Student: The target is a DUF3127 domain-containing protein from Prevotella.

Target sequence: MEDLENVVFKVKALQPVVKGISQRDGQAWQRRDVVLEAEENVVYPDALVATLHGSMIEKFTLQEGDRLKVSLHYGVRQWQDRWFNDIRIIKFERV

Starting nanobody, numbered sequentially like the target: QVQLQESGGGLVQAGGSLRLSCAASGSKVSDYVETWYRQAPGKQREWVATMDIDGYTFYASSVEGRFTLSRDNAKNTVYLQMNSLKPEDTAVYYCNLWNGGDNYWGQGTQVTVSS

Predicted complex (target, then binder):
Amino acid sequence: MEDLENVVFKVKALQPVVKGISQRDGQAWQRRDVVLEAEENVVYPDALVATLHGSMIEKFTLQEGDRLKVSLHYGVRQWQDRWFNDIRIIKFERV
Amino acid sequence: QVQLQESGGGLVQAGGSLRLSCAASGSKVSDYVETWYRQAPGKQREWVATMDIDGYTFYASSVEGRFTLSRDNAKNTVYLQMNSLKPEDTAVYYCNLWNGGDNYWGQGTQVTVSS
């Protein structure tokens, strides 16, 4: 994990929950993308999309405007011949 | 009140194995994200492994393939199985439980791997 533990992010947006069935093992999955924007006094603060997976979505609720320090897992996902970031929220602290 | 007790550390020769335990009281470990960290003398604390509440596991690249997390809900305990230990694994290992708001920490258990 990167040293983002000192950065405060604001939840700028919460995307809809997306659900599906894995073709690999037949298990149901769900994810919810969260837009995180660093609290910086600049015109274009650093920002990223990070994802809540599975039971985290219901158990650990987030709202727009929440201020968080986050622990992230940094991954990638390939679809066809394109690569996409797959950054997961592992845990967070409300500030 | 949640309390954590880490155990299973010790001295082991390189190539050996240890199993660390993080036993909780006052709450169910299955309600938590469980994380192991380690800190060697003179170094920053580093992330080792995490198990989310659904049981999915994530590992630091330095330990993947050698370390395995598991959870025993009946004993309310999380385990870190450490195989193929190397001298660079020498550190104090800390268990953390996080439930979406609260963080709970153990006091750490020393692991020493001799060459």

Tutor: All the structures and binding changes here are computed predictions, not measurements.

Student: The first step puts glutamine in place of Trp98 and tyrosine in place of Gly100, in the binder's CDR3. Trp98 rests against target Met56, Phe60, Lys91 and Phe92 and hydrogen-bonds to the Phe92 backbone, while Gly100 grazes both phenylalanines. With only these differences, would binding remain the same?

Tutor: No, it is predicted to fall sharply, and no reliable bound arrangement emerges. Glutamine may cover this largely hydrophobic patch poorly, or tyrosine may crowd the loop. The starting nanobody remains the working design.

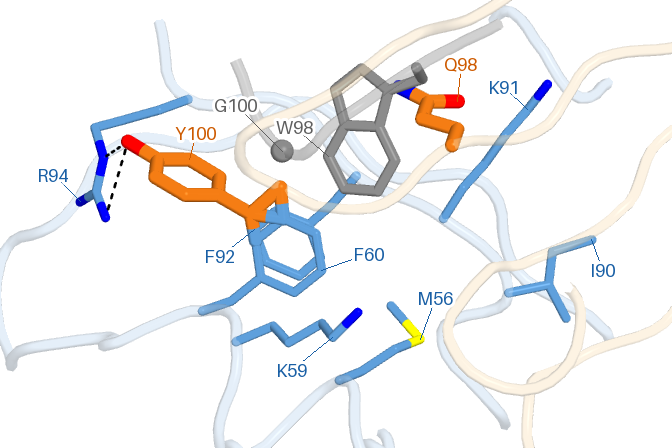
Glutamine in place of Trp98 and tyrosine in place of Gly100 near target Met56, Phe60, Lys91 and Phe92, with old side chains gray, new ones orange and target residues blue. Here and below, any dashes link polar atoms that lie close in one sampled model; the discussion ignores those that don't recur across predictions.

Student: Asp54, in CDR2, hydrogen-bonds to the side chain and backbone of target Ser55. What would you anticipate from isoleucine in its place?

Tutor: A large predicted decline, with the binder's placement left uncertain. Isoleucine's side chain cannot accept hydrogen bonds, so it probably removes an anchor on this target helix.

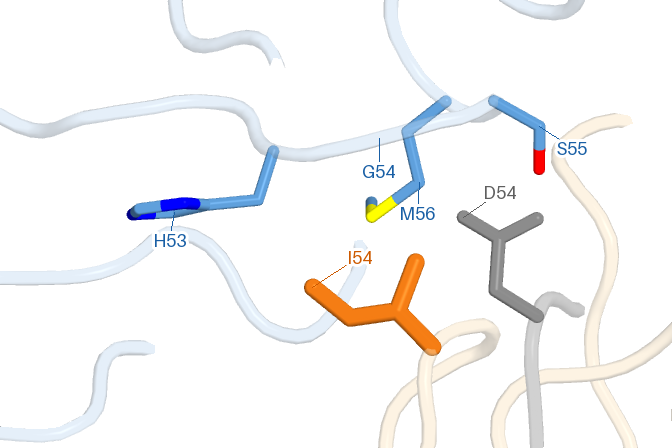
Isoleucine in place of Asp54, beside target Gly54, Ser55 and Met56.

Student: In CDR1, Asp31 brushes target Lys59 and Thr35 brushes target Lys91. Is leucine in place of Asp31, with alanine in place of Thr35, an upgrade or a downgrade?

Tutor: A predicted downgrade, without a dependable bound structure. Both substitutions remove polar groups near lysines, which may matter, though such faint contacts explain little.

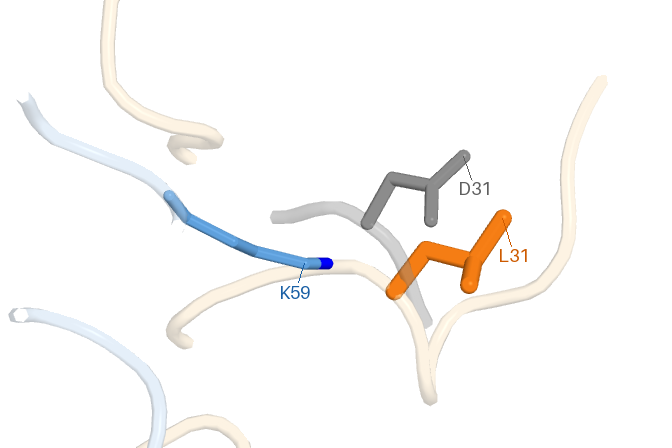
Leucine in place of Asp31, near target Lys59.

Student: Tyr56 in CDR2 just reaches target Gln27, and Asn96 in CDR3 hydrogen-bonds to target Lys91. If I introduce serine in place of Tyr56 and proline in place of Asn96, does binding go down?

Tutor: Yes, it drops steeply in the prediction, and no convincing complex forms. Proline could distort the base of CDR3, but losing the tyrosine ring may also contribute.

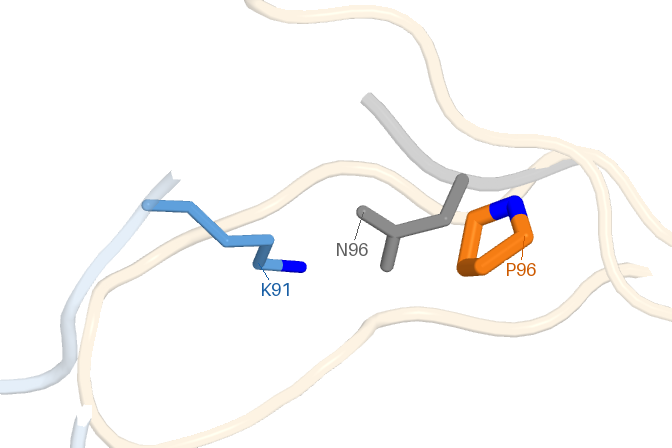
Proline in place of Asn96 near target Lys91, with the variant laid onto the earlier design's pose.

Student: The binder's Asn103, in CDR3, also hydrogen-bonds to target Lys91. Would you expect glycine in its place to loosen the hold?

Tutor: Yes, the modelled hold loosens, and the docking becomes uncertain. Glycine removes a polar side chain and adds flexibility, and either could unsettle the loop.

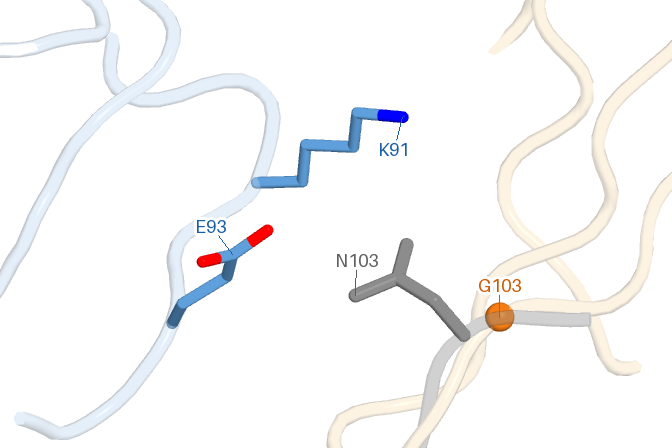
Glycine in place of Asn103, near target Lys91 and Glu93.

Student: Asp31 sits at the edge of target Lys59, and Thr50 in CDR2 leans on target Ile90. Evaluate glutamate in place of Asp31 with serine in place of Thr50: better, worse or equivalent?

Tutor: Equivalent, as computed. The backbone of Glu31 hydrogen-bonds to Lys59, Ser50 only skims Ile90, and the binder's Ile53 leaves target Phe60. Small gains and losses may cancel. We still keep the starting sequence.

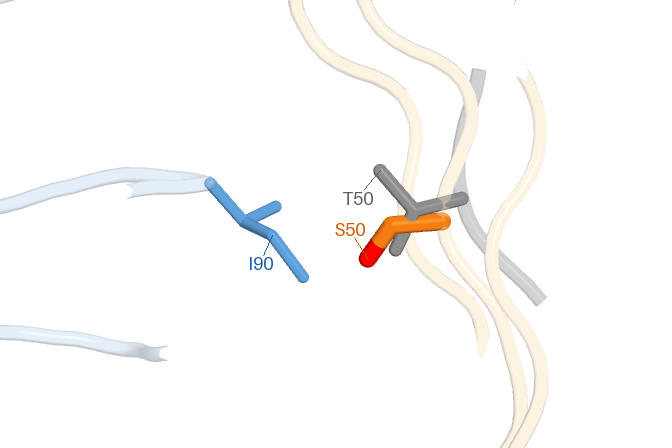
Serine in place of Thr50, beside target Ile90.

Student: Phe58, in CDR2, lies against target His73, Arg88 and Ile90. If leucine in its place were the only difference, would binding remain the same?

Tutor: No, it is predicted to increase. Leu58 keeps only His73, but the binder's framework Trp47 moves from target Met1 onto His73 and Ile90. The smaller side chain may let its neighbor settle against these strands. Leu58 enters the working design.

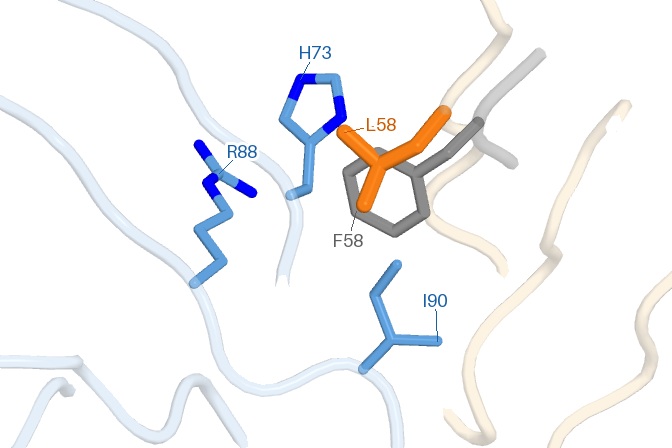
Leucine in place of Phe58, by target His73, Arg88 and Ile90.

Student: Trp98 covers target Met56, Phe60, Lys91 and Phe92, bonding to the Phe92 backbone, while the binder's Gly101 has no steady partner. What would you anticipate from phenylalanine in place of Trp98 and serine in place of Gly101?

Tutor: A predicted improvement, and both carry forward. Phe98 gives up Met56 and the hydrogen bond but keeps the other partners, and Ser101 grazes target Thr61. The binder's Asp52 and Ile53 now meet Met56, and its Tyr37 meets Lys91, although some contacts lapse, including Asn96's bond to Lys91. A smaller ring may let CDR2 close in, but I cannot separate its effect from the serine's.

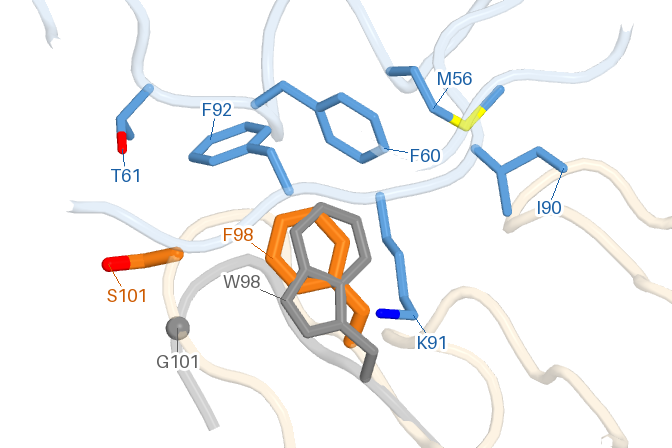
Phenylalanine in place of Trp98 and serine in place of Gly101, near target Met56, Phe60, Thr61, Lys91 and Phe92.

Student: Tyr32 in CDR1 makes no lasting contact, and Tyr56 now rests on target Arg88. Is asparagine in place of Tyr32, with tryptophan in place of Tyr56, an upgrade or a downgrade?

Tutor: A predicted upgrade, so both join the working design. Trp56 spans target His73 and Arg88, while Asn32 stays clear of the target. The binder's Leu58 reaches Ile90, and its Tyr37 and Asn103 hydrogen-bond to Lys91. A broad ring plausibly suits the flat histidine and arginine groups, though Asn32 could help indirectly.

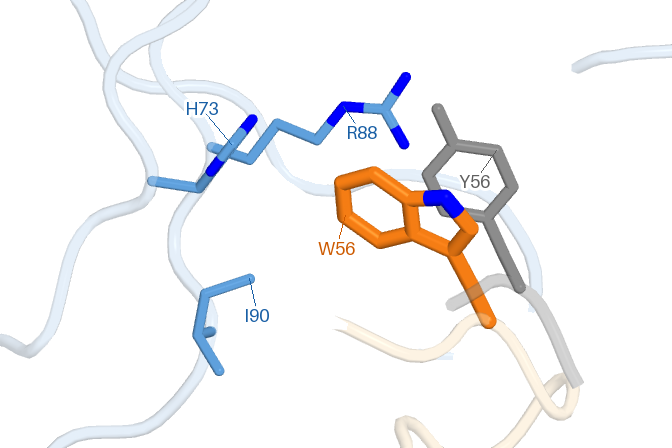
Tryptophan in place of Tyr56, by target His73, Arg88 and Ile90.

Student: Asp31 now forms a salt bridge with target Lys59. If I introduce threonine in its place, does binding go down?

Tutor: No, predicted binding holds steady. Thr31 hydrogen-bonds to Lys59 through its backbone, suggesting that the charge is dispensable. The working design keeps Asp31.

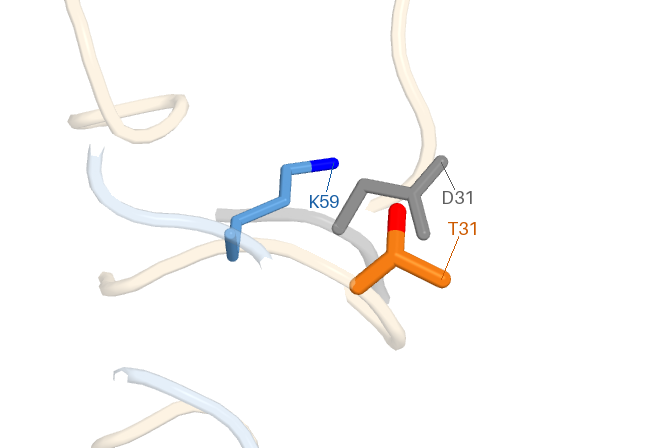
Threonine in place of Asp31, beside target Lys59.

Student: Asp52, in CDR2, sits against target Met56. Would you expect histidine in its place to loosen the hold?

Tutor: Yes, it loosens greatly in the model. His52 still touches Met56, and the binder's Trp56 gains Ile90. However, Ile53 loses Ser55 and Met56, and Asp54 fits less closely against Ser55. The bulkier ring probably pushes the loop off the target helix.

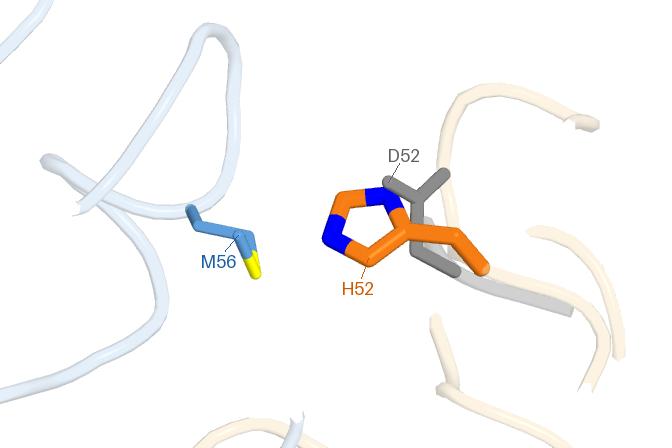
Histidine in place of Asp52, beside target Met56.

Student: Asn96 now only brushes target Lys91, while Asn103 hydrogen-bonds to Lys91 and the target's Phe92 backbone. Evaluate tyrosine in place of Asn96 with leucine in place of Asn103.

Tutor: A much worse binder, by prediction. Tyr96 hardly reaches Lys91, and Leu103 lies against it with neither hydrogen bond. Tyr37 loses its bond there too, and the Asp31 salt bridge goes. The binder's Arg45 pairs with target Glu5 but comes close to the like-charged Lys91. Larger, less polar side chains seem to disturb this polar region.

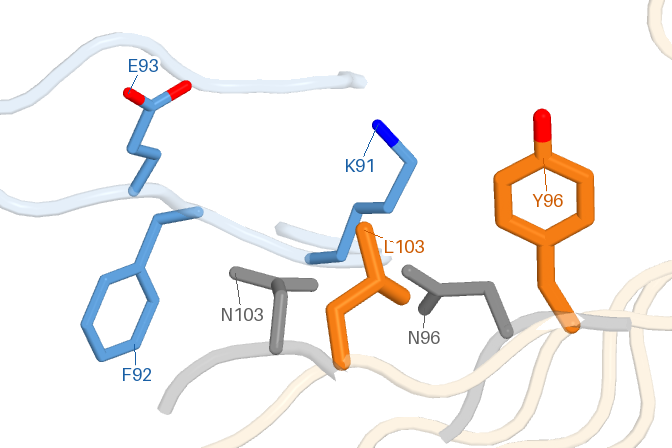
Leucine in place of Asn103 and tyrosine in place of Asn96, near target Lys91, Phe92 and Glu93.

Student: Leu58 touches target His73 and Ile90. With isoleucine in its place and nothing else changed, would binding remain the same?

Tutor: Yes, it is expected to stay about the same. Ile58 has the same partners, so hydrophobic size probably matters more than branching. Leu58 stays.

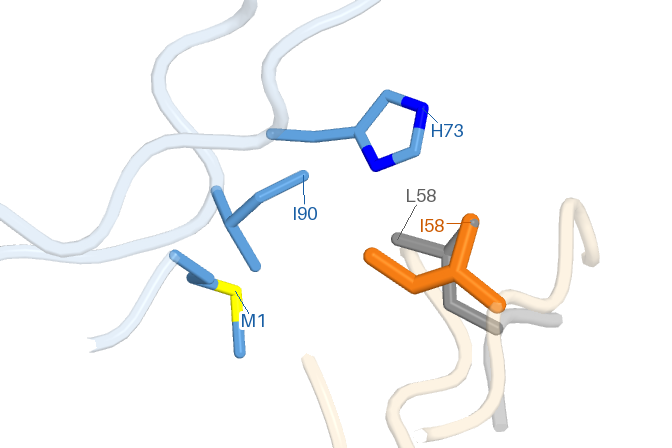
Isoleucine in place of Leu58, by target Met1, His73 and Ile90.

Student: Phe98 nestles against target Phe60, Lys91 and Phe92, and Ser101 skims target Thr61 and Arg94. What would you anticipate from tyrosine in place of Phe98 and aspartate in place of Ser101?

Tutor: A large predicted decline, with no trustworthy arrangement to inspect. Tyrosine's hydroxyl might be buried without a partner, or aspartate's charge might disturb the loop.

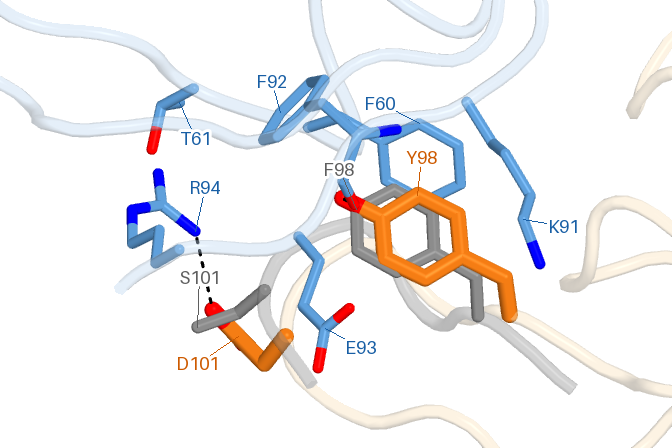
Tyrosine in place of Phe98 and aspartate in place of Ser101, near target Phe60, Thr61, Lys91, Phe92 and Arg94.

Student: Ile53 lies along target Ser55, Met56 and Lys59, and Asp54 bonds to Ser55. Is methionine in place of Ile53, with serine in place of Asp54, an upgrade or a downgrade?

Tutor: A severe predicted downgrade, with no settled placement. Serine is polar, but may be too short to reproduce aspartate's bonds. The more flexible methionine could share the blame.

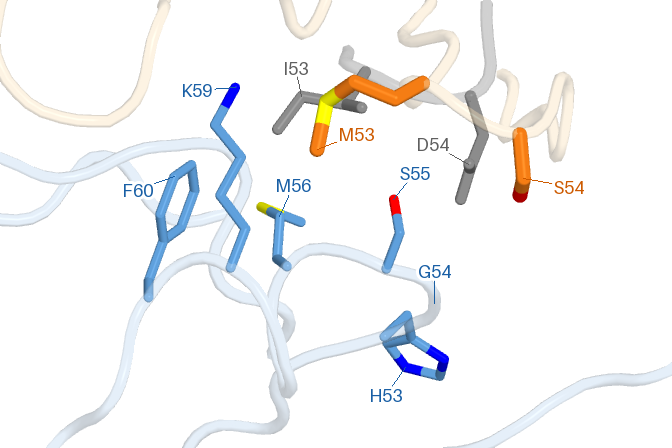
Methionine in place of Ile53 and serine in place of Asp54, near target Ser55, Met56, Lys59 and Phe60.

Student: Asp54 holds target Ser55, and Leu58 contacts target His73 and Ile90. If I introduce tyrosine in place of Asp54 and tryptophan in place of Leu58, does binding go down?

Tutor: Yes, predicted binding drops heavily, and the complex is unresolved. Losing Asp54 could suffice, as the isoleucine substitution suggests, but tryptophan may also crowd a spot where leucine outdid phenylalanine.

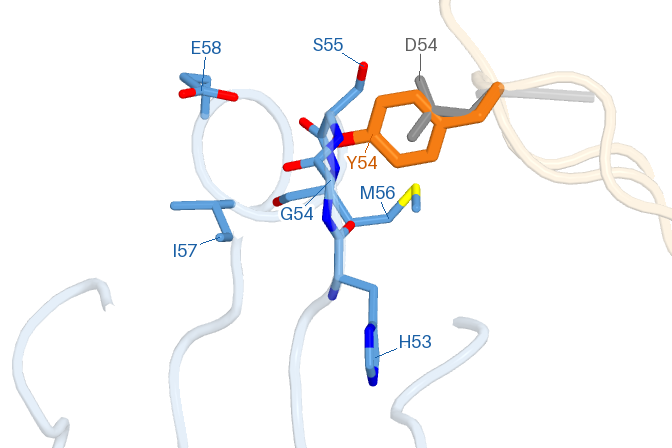
Tyrosine in place of Asp54 near target Gly54, Ser55 and Met56, with the variant laid onto the earlier design's pose.

Student: Thr50 rests on target Ile90. Would you expect valine in its place to loosen the hold?

Tutor: No, the predicted hold tightens, and Val50 is kept. It touches target Met1 as well as Ile90, and the binder's Tyr37 gains a hydrogen bond to target Asp3. Leu58 leaves Ile90, and Asn103 loses its bond to Lys91, so that bond appears expendable here. Valine has threonine's shape with a methyl for the hydroxyl, which likely suits these hydrophobic partners.

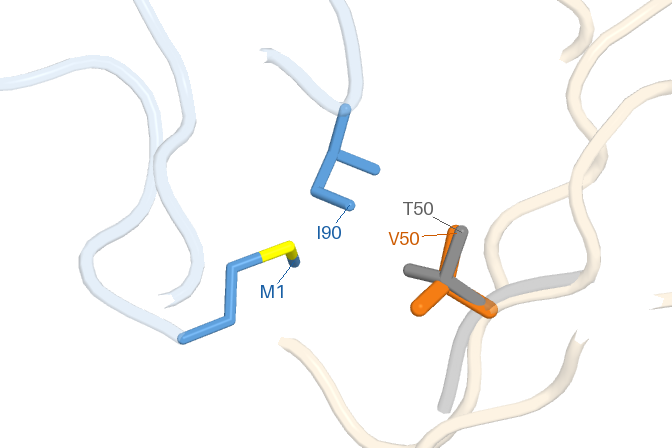
Valine in place of Thr50, by target Met1 and Ile90.

Student: Which design is best overall?

Tutor: This one, which carries Asn32, Val50, Trp56, Leu58, Phe98 and Ser101. It is predicted to bind far better than the start, with a confidently modelled interface.

Final sequence: QVQLQESGGGLVQAGGSLRLSCAASGSKVSDNVETWYRQAPGKQREWVAVMDIDGWTLYASSVEGRFTLSRDNAKNTVYLQMNSLKPEDTAVYYCNLFNGSDNYWGQGTQVTVSS

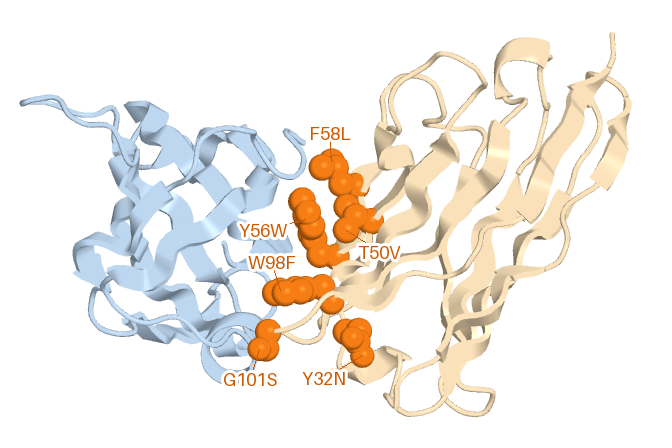
The whole final complex, with the target pale blue, the binder pale orange and side chains that differ from the start as orange spheres.

Student: What does this target want from a binder?

Tutor: At the target's Ser55, Met56 and Lys59, the predictions favor the binder's compact Asp52, hydrophobic Ile53 and hydrogen-bonding Asp54. Every variant lacking Asp54 fares far worse, as does histidine at 52, whereas nearby position 31 tolerates threonine.

Across target Met1, His73, Arg88 and Ile90, they favor valine at binder position 50, leucine or isoleucine at 58 and probably tryptophan at 56. Target Phe60, Lys91 and Phe92 suit a hydrophobic ring at binder position 98, with phenylalanine alongside Ser101 the best pairing tried. Around Lys91 and the Phe92 backbone, the predictions favor the binder's polar Tyr37, Asn96 and Asn103.

They argue against glycine at binder position 103 and a bulky ring at 58. More tentatively, since these came in pairs, they discourage glutamine or tyrosine at 98, proline or tyrosine at 96, and leucine at 103.